The target is an HTH arsR-type domain-containing protein: MHLVPAERAGRRTIDGHRVCDAIAAIGEPGHVRTWADRFALLADPGRLALLLALHRTGPLAVSDLAVATGMRDPAVSQALRLLRAAGVVAGEKDGRVVRYRVIDPLAADLLKHCTAETD

The starting design was a 73-residue minibinder: GLSLEELKAMMLADPDKVQDLIVARLEEKAGDGSEKAKDAAFDKAMDTMEEADPYWFNGEPEKAAEVVNQALQ

In silico complex, binder last:
Amino acid sequence: MHLVPAERAGRRTIDGHRVCDAIAAIGEPGHVRTWADRFALLADPGRLALLLALHRTGPLAVSDLAVATGMRDPAVSQALRLLRAAGVVAGEKDGRVVRYRVIDPLAADLLKHCTAETD
Amino acid sequence: GLSLEELKAMMLADPDKVQDLIVARLEEKAGDGSEKAKDAAFDKAMDTMEEADPYWFNGEPEKAAEVVNQALQ
Repeated sequence: MHLVPAERAGRRTIDGHRVCDAIAAIGEPGHVRTWADRFALLADPGRLALLLALHRTGPLAVSDLAVATGMRDPAVSQALRLLRAAGVVAGEKDGRVVRYRVIDPLAADLLKHCTAETD
Repeated sequence: GLSLEELKAMMLADPDKVQDLIVARLEEKAGDGSEKAKDAAFDKAMDTMEEADPYWFNGEPEKAAEVVNQALQ
């Protein structure tokens, strides 16, 4: 059981080699945390609705997203700033209009599974 | 500049107002009213918010305030 940390090495196992494989999949202490944070970012219904709209249509401004989601403009702006800070969306400037789009390929892949559209 | 408590209140209520303050301040400092100066002010304000927002969302509002207040000087 060469991947088992020393503090756990004396513990009873049934399939020791499968325990080592499980430890390898869990990875270093930060790995699971990083993925859990990504899922938590997408778990909010407001943020998910914004991302679905953007994924479906491409770039949209705050006011268009507010109409599409039923959210108020300040709430849309705050959600987009959070998503931008997390690297999930980017703003595109066109004069004083800013349109947002999804830029994180992992988020884009997940959104394919979340759409209300069938097919 | 804005006090920390003023910044927190504005960011919770309507974060676009913080960006608008930076735009207004930068346009005031430019003093020429040209579209080029207005576009530069808008770009700088957006860059400022892009720098401040990660601090804000990671629970470091003092650092977010420092970034904003530097732009307001």

The site on the target had a helical part (Ser77, Gln78, Arg81, Leu82, Arg84 and Ala85) and a part made of strands (Gly91, Lys93, Val98 and Tyr100) and a loop (Gly95 and Arg96). The binder faced this mix of positive charges and nonpolar patches with its second and third helices. All structures and binding outcomes here were computed, and none was measured in an assay.

Every swap was made in the binder, on the best design so far, which I call the parent.

## Step 1: Asp43→Ser/Phe57→Tyr

In helix 3, Asp43 only grazed the target's Lys93, while Phe57 rested on its Arg81 and Leu82. The predicted grip of the double variant tightened greatly, and it became the parent.

Ser43 hydrogen-bonded to Lys93, and Tyr57 added the target's Ala85 to the old ring's contacts. The target's Arg96 also changed partners, leaving binder Glu27 for salt bridges with Glu35 and Asp39. Any of these could have helped, and this step alone could not divide the credit.

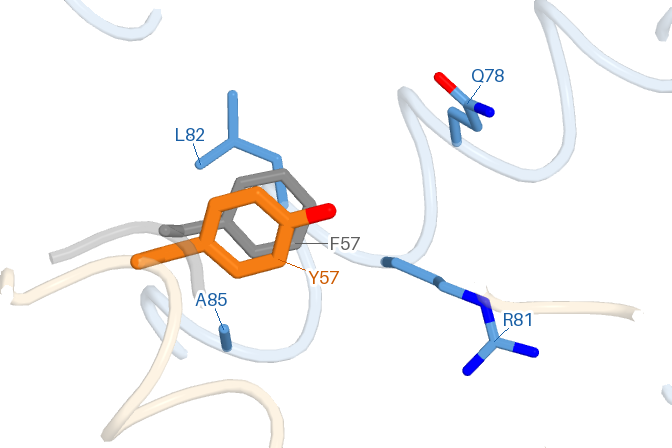
Phe57→Tyr, with the old side chain in gray, the new one in orange, and target Gln78, Arg81, Leu82 and Ala85 in blue. Dashes in these pictures mark polar contacts in a single prediction; the text counts only contacts that most of the models share.

## Step 2: Asp39→Pro

Asp39, in helix 3, formed one of those salt bridges to the target's Arg96. Per the prediction, proline here appeared to compromise binding severely. The variant could not be placed on the target with confidence. Proline has neither a charge nor a backbone amide hydrogen, so it probably cost the bridge and disturbed the helix too.

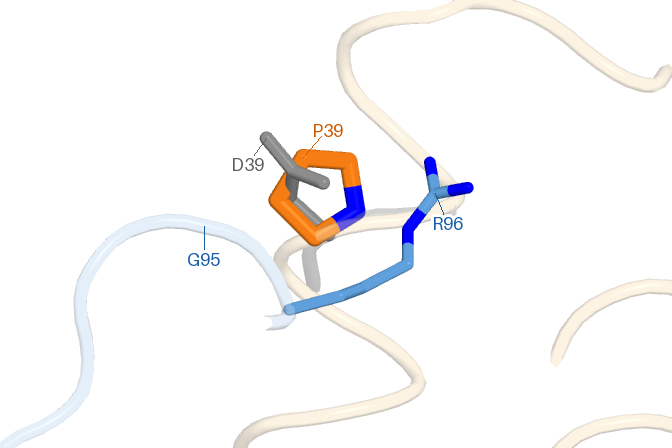
Asp39→Pro, laid onto the parent's pose, beside target Gly95 and Arg96.

## Step 3: Met49→Gln

Met49, also in helix 3, made only glancing contact with the target's Arg81 and Arg84. From what the model said, glutamine likely diminished binding a great deal. No reliable complex emerged, and such light contacts don't explain why. One possibility is that methionine supported the binder's own packing in a way a polar amide could not.

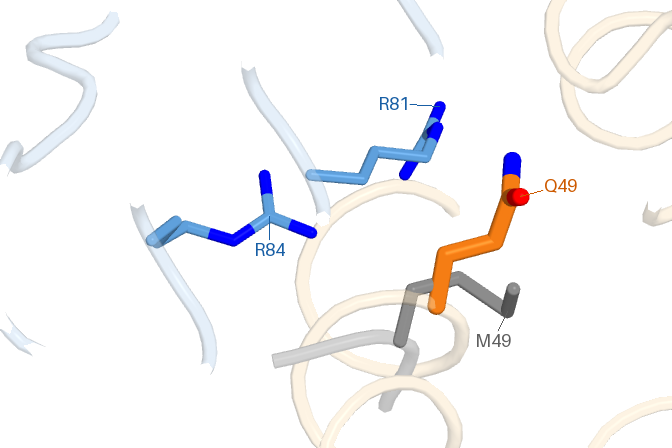
Met49→Gln near target Arg81 and Arg84.

## Step 4: Phe42→Val

The ring of Phe42, in helix 3, lay against the target's Arg96 and Val98. With valine there, the modelled grip loosened sharply, and the binder's position became uncertain. Valine is still hydrophobic, but it was probably too short to cover both residues, and its branched side chain is less comfortable in a helix.

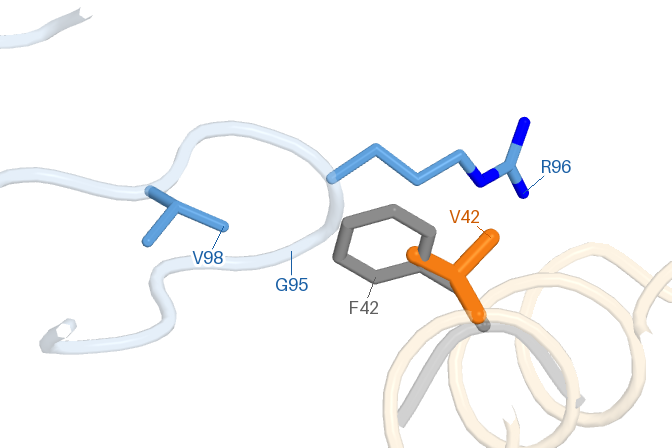
Phe42→Val, overlaid on the parent's pose, with target Gly95, Arg96 and Val98.

## Step 5: Asp16→Glu/Thr48→Ile

Asp16, in helix 2, hydrogen-bonded to the target's Ser77 and formed a salt bridge with its Arg81. Thr48, in helix 3, had no consistent contact with the target. In the calculation, the pair appeared to compromise binding badly, leaving no trustworthy pose. Glutamate keeps the charge, but its extra carbon may have put the carboxylate out of register with its partners. An effect of Ile48 could not be excluded.

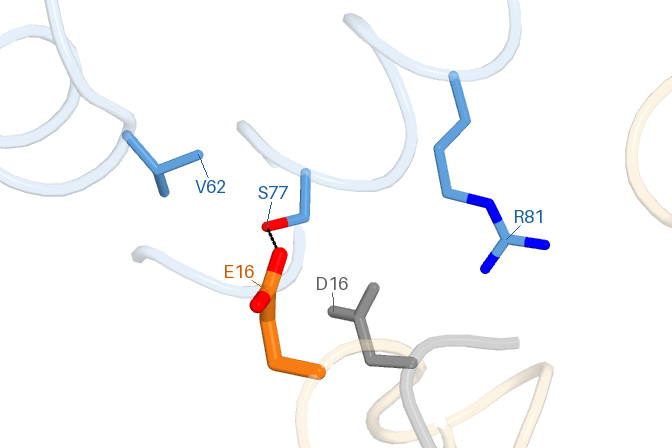
Asp16→Glu with target Val62, Ser77 and Arg81.

## Step 6: Tyr57→Val

Tyr57 covered Arg81, Leu82 and Ala85 on the helical part of the target. According to the model, valine likely weakened binding by a wide margin. There was no dependable structure to inspect, but a small branched side chain seems a poor substitute for a flat ring spanning that patch.

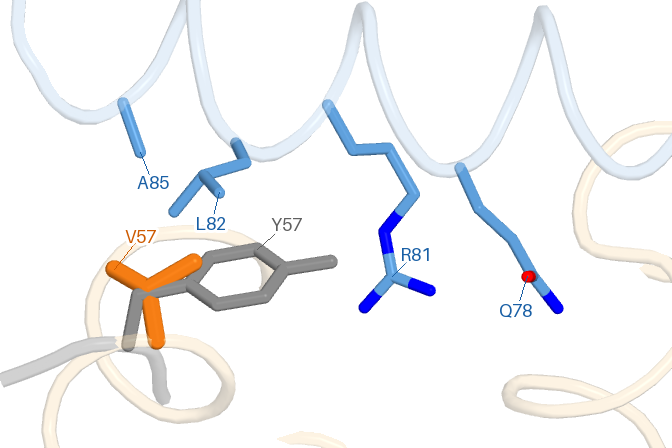
Tyr57→Val facing target Gln78, Arg81, Leu82 and Ala85.

## Step 7: Asp53→Trp

Asp53, in helix 3, pressed against the target's Arg81 and formed salt bridges with both Arg81 and Arg84. The computed grip of the tryptophan variant was far looser, with no clear binding mode. The swap put a bulky neutral ring where a small acid had joined two positive charges, so both lost pairing and crowding were plausible causes.

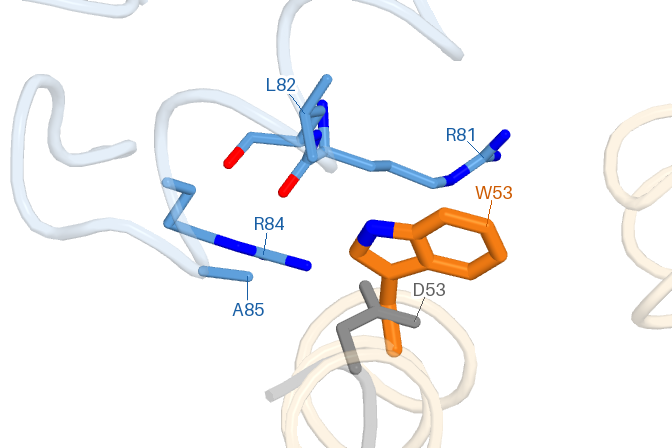
Asp53→Trp among target Arg81, Leu82, Arg84 and Ala85.

## Step 8: Asp39→Glu/Glu50→Asp

These helix 3 swaps changed length while keeping charge. Asp39 had paired with the target's Arg96, and Glu50 had leaned on its Arg84. Per the prediction, the combination appeared to hurt binding greatly.

Glu39 touched the target's Gly95 and no longer bridged to Arg96, while Asp50 gained a salt bridge with Arg84. The new bridge apparently did not make up for the lost one, which suggests that where a charge sits matters, although neither swap was tested alone.

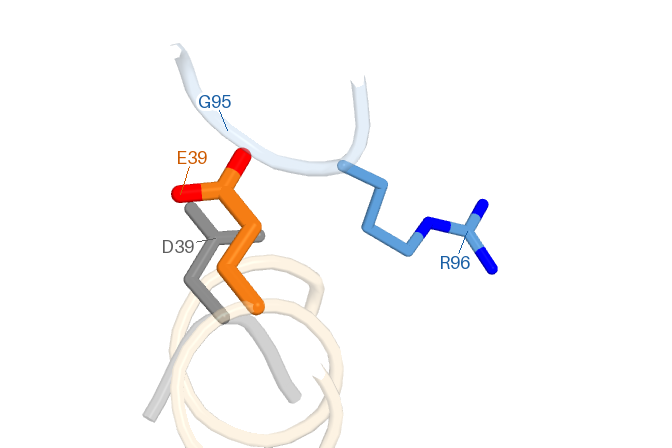
Asp39→Glu next to target Gly95 and Arg96.

## Step 9: Asp16→His/Asp53→Glu

Both aspartates paired with the target's Arg81, with Asp16 also reaching Ser77 and Asp53 reaching Arg84. From what the model said, replacing them likely diminished binding steeply, and it found no convincing placement. Histidine removed one negative charge and glutamate moved the other, so either may have upset the arrangement around Arg81.

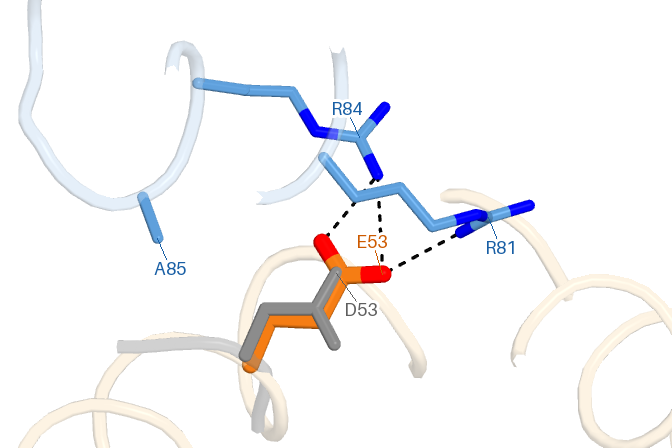
Asp53→Glu with target Arg81, Arg84 and Ala85.

## Step 10: Asp16→Leu/Glu35→Tyr

Asp16 held the target's Ser77 and Arg81, while Glu35, in helix 3, bridged to its Arg96. The predicted grip of this variant loosened drastically, and its pose was unresolved. Neither leucine nor tyrosine can replace an acid in a salt bridge, so the binder may have lost a hold on both parts of the site at once.

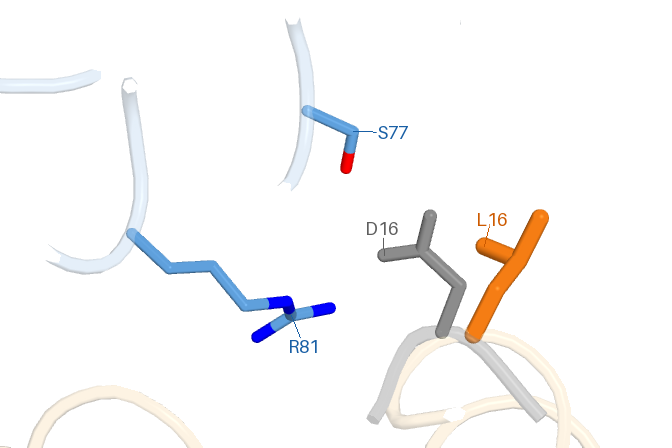
Asp16→Leu, placed on the parent's pose, beside target Ser77 and Arg81.

## Step 11: Tyr57→Ile

This swap put isoleucine in place of the ring lying across the target's Arg81, Leu82 and Ala85. In the calculation, it appeared to compromise binding heavily.

Ile57 reached only Leu82. Elsewhere, binder Asp39 met target Gly95 and binder Glu50 bridged to target Arg84, without making up the difference. Together with the valine result, this suggested that the position needed a ring's breadth as well as hydrophobicity.

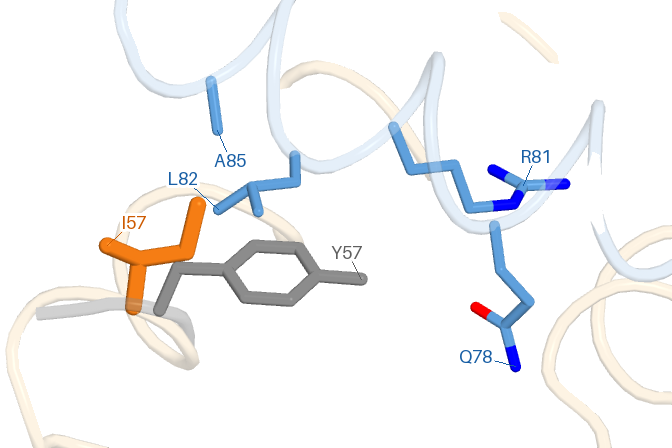
Tyr57→Ile opposite target Gln78, Arg81, Leu82 and Ala85.

## Step 12: Met46→Leu/Asp53→Asn

Met46, in helix 3, sat on the target's strand residues Gly91, Lys93 and Val98, and Asp53 linked its Arg81 and Arg84. According to the model, the two swaps likely reduced binding greatly, with no credible complex. Asparagine has aspartate's shape without its charge, and leucine is shorter and less flexible than methionine. Either difference could have been responsible.

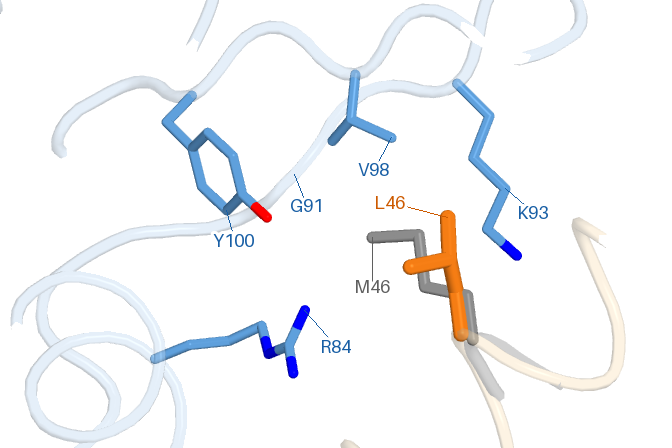
Met46→Leu, superimposed on the parent's pose, with target Arg84, Gly91, Lys93, Val98 and Tyr100.

## Step 13: Tyr57→Phe

This restored the original ring over the target's Arg81, Leu82 and Ala85 while keeping binder Ser43. The modelled grip loosened, though less than with valine or isoleucine.

Phe57 touched the same residues, but target Arg81 lost its salt bridge to Asp16 and its hydrogen bond to Gln19 in the binder's helix 2. The Asp39 and Glu50 contacts from step 11 reappeared. Only the hydroxyl had been removed, so it evidently contributed, perhaps by helping to seat helix 2 at Arg81. No hydrogen bond from Tyr57 to the target had been seen.

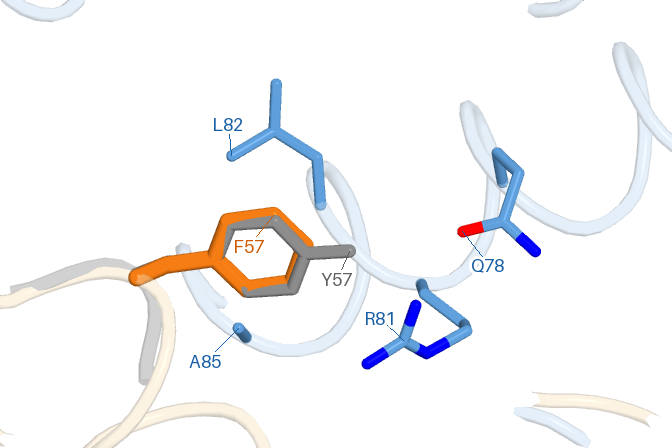
Tyr57→Phe alongside target Gln78, Arg81, Leu82 and Ala85.

## Step 14: Phe42→Trp/Pro54→Leu

In helix 3, Phe42 covered the target's Arg96 and Val98, and Pro54 touched its Ala85. Per the prediction, enlarging both appeared to damage binding severely. The model settled on no firm pose. Tryptophan may have been too big for the space, or losing proline may have reshaped the helix near the interface.

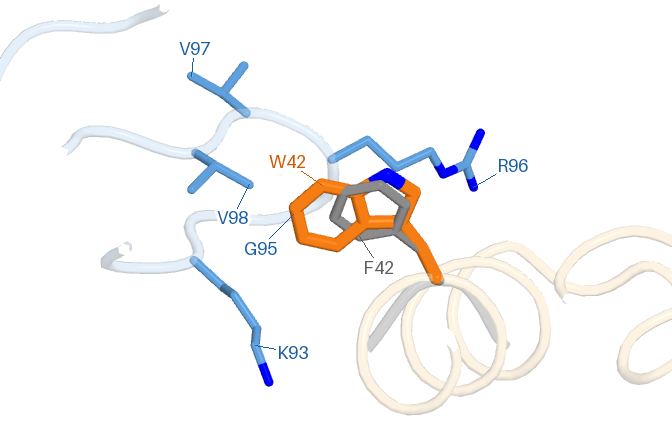
Phe42→Trp, laid over the parent's pose, with target Lys93, Gly95, Arg96, Val97 and Val98.

## Step 15: Met46→Tyr

Met46 lay on the target's Gly91, Lys93 and Val98 without making a polar bond to them. From what the model said, tyrosine likely enhanced binding, and this variant became the parent.

Tyr46 kept Lys93 and Val98 and gave up Gly91. It also reached the target's Arg84, both lying against it and hydrogen-bonding to it. The likely advantage was that one rigid side chain with a polar tip now tied the strand and helical parts of the site together.

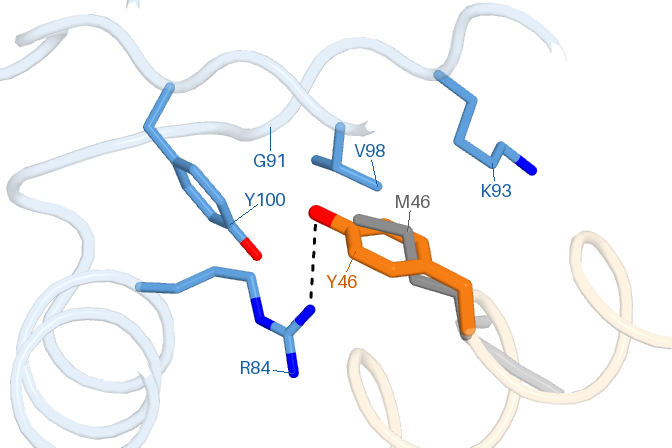
Met46→Tyr with target Arg84, Gly91, Lys93, Val98 and Tyr100.

## Step 16: Pro15→Tyr/Asp39→Trp

Pro15, in helix 2, nestled against the target's Gln78 and Arg81, and Asp39 still paired with its Arg96. The computed grip of the double variant was much looser than the new parent's, and its placement was unreliable. As in the other Asp39 variants, losing the bridge was a plausible cause, though a large ring at position 15 may also have fitted badly.

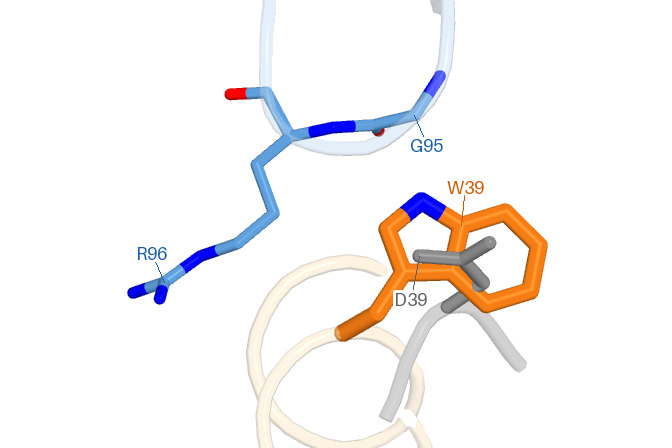
Asp39→Trp near target Gly95 and Arg96.

## Step 17: Asp53→Leu

Here the acid joining the target's Arg81 and Arg84 gave way to a nonpolar side chain of similar shape. In the calculation, this appeared to compromise binding greatly.

Leu53 still touched Arg81, but both salt bridges were gone. Helix 2 also lost contacts: Pro15 with target Gln78, and the hydrogen bonds from Asp16 to target Ser77 and from Gln19 to Arg81. A new bridge from Glu50 to Arg84 did not compensate. Asp53's charge therefore seemed to help organize the neighbouring interface.

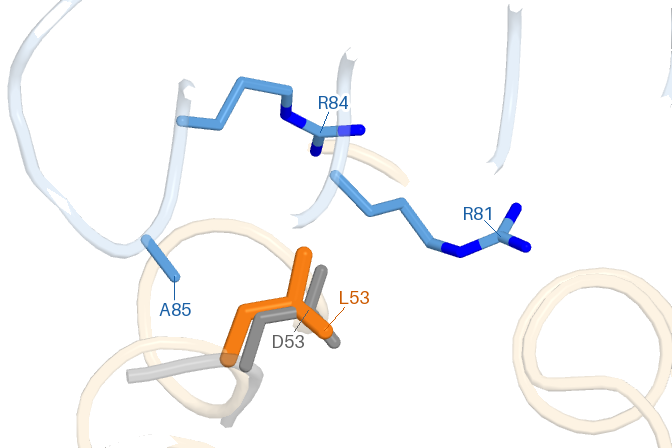
Asp53→Leu beside target Arg81, Arg84 and Ala85.

## The final design and what the target wants

The best design came from step 15 and carried Asp43→Ser/Met46→Tyr/Phe57→Tyr, with predicted binding far better than at the start: GLSLEELKAMMLADPDKVQDLIVARLEEKAGDGSEKAKDAAFSKAYDTMEEADPYWYNGEPEKAAEVVNQALQ

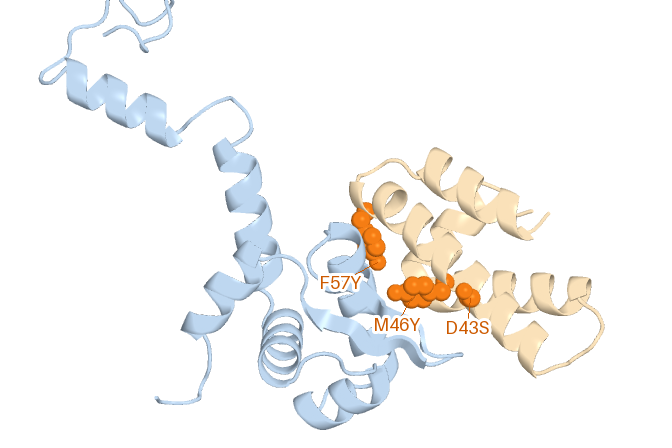
The whole final complex, with the target in pale blue, the binder in pale orange, and side chains that differ from the start as orange spheres.

The predictions favored precisely placed acids opposite the target's arginines. Binder Asp53, between Arg81 and Arg84, had the clearest support. Asp16 met Ser77 and Arg81, and Glu35 and Asp39 met Arg96, although Asp16 and Glu35 were only changed alongside other residues. In the confidently modelled final interface, binder Ser43 and Asp47 also gave the target's Lys93 a hydrogen bond and a salt bridge.

They also favored aromatic rings along helix 3: Phe42 over the target's Arg96 and Val98, Tyr46 stretching from its strands to Arg84, and Tyr57 across its Arg81, Leu82 and Ala85, where tyrosine beat phenylalanine.

They argued against small branched residues at binder positions 42 and 57, proline at 39, nonpolar residues at 53, and glutamine in place of Met49. Even changing an acid's length deserves caution, since every double swap that did so was predicted to bind far worse.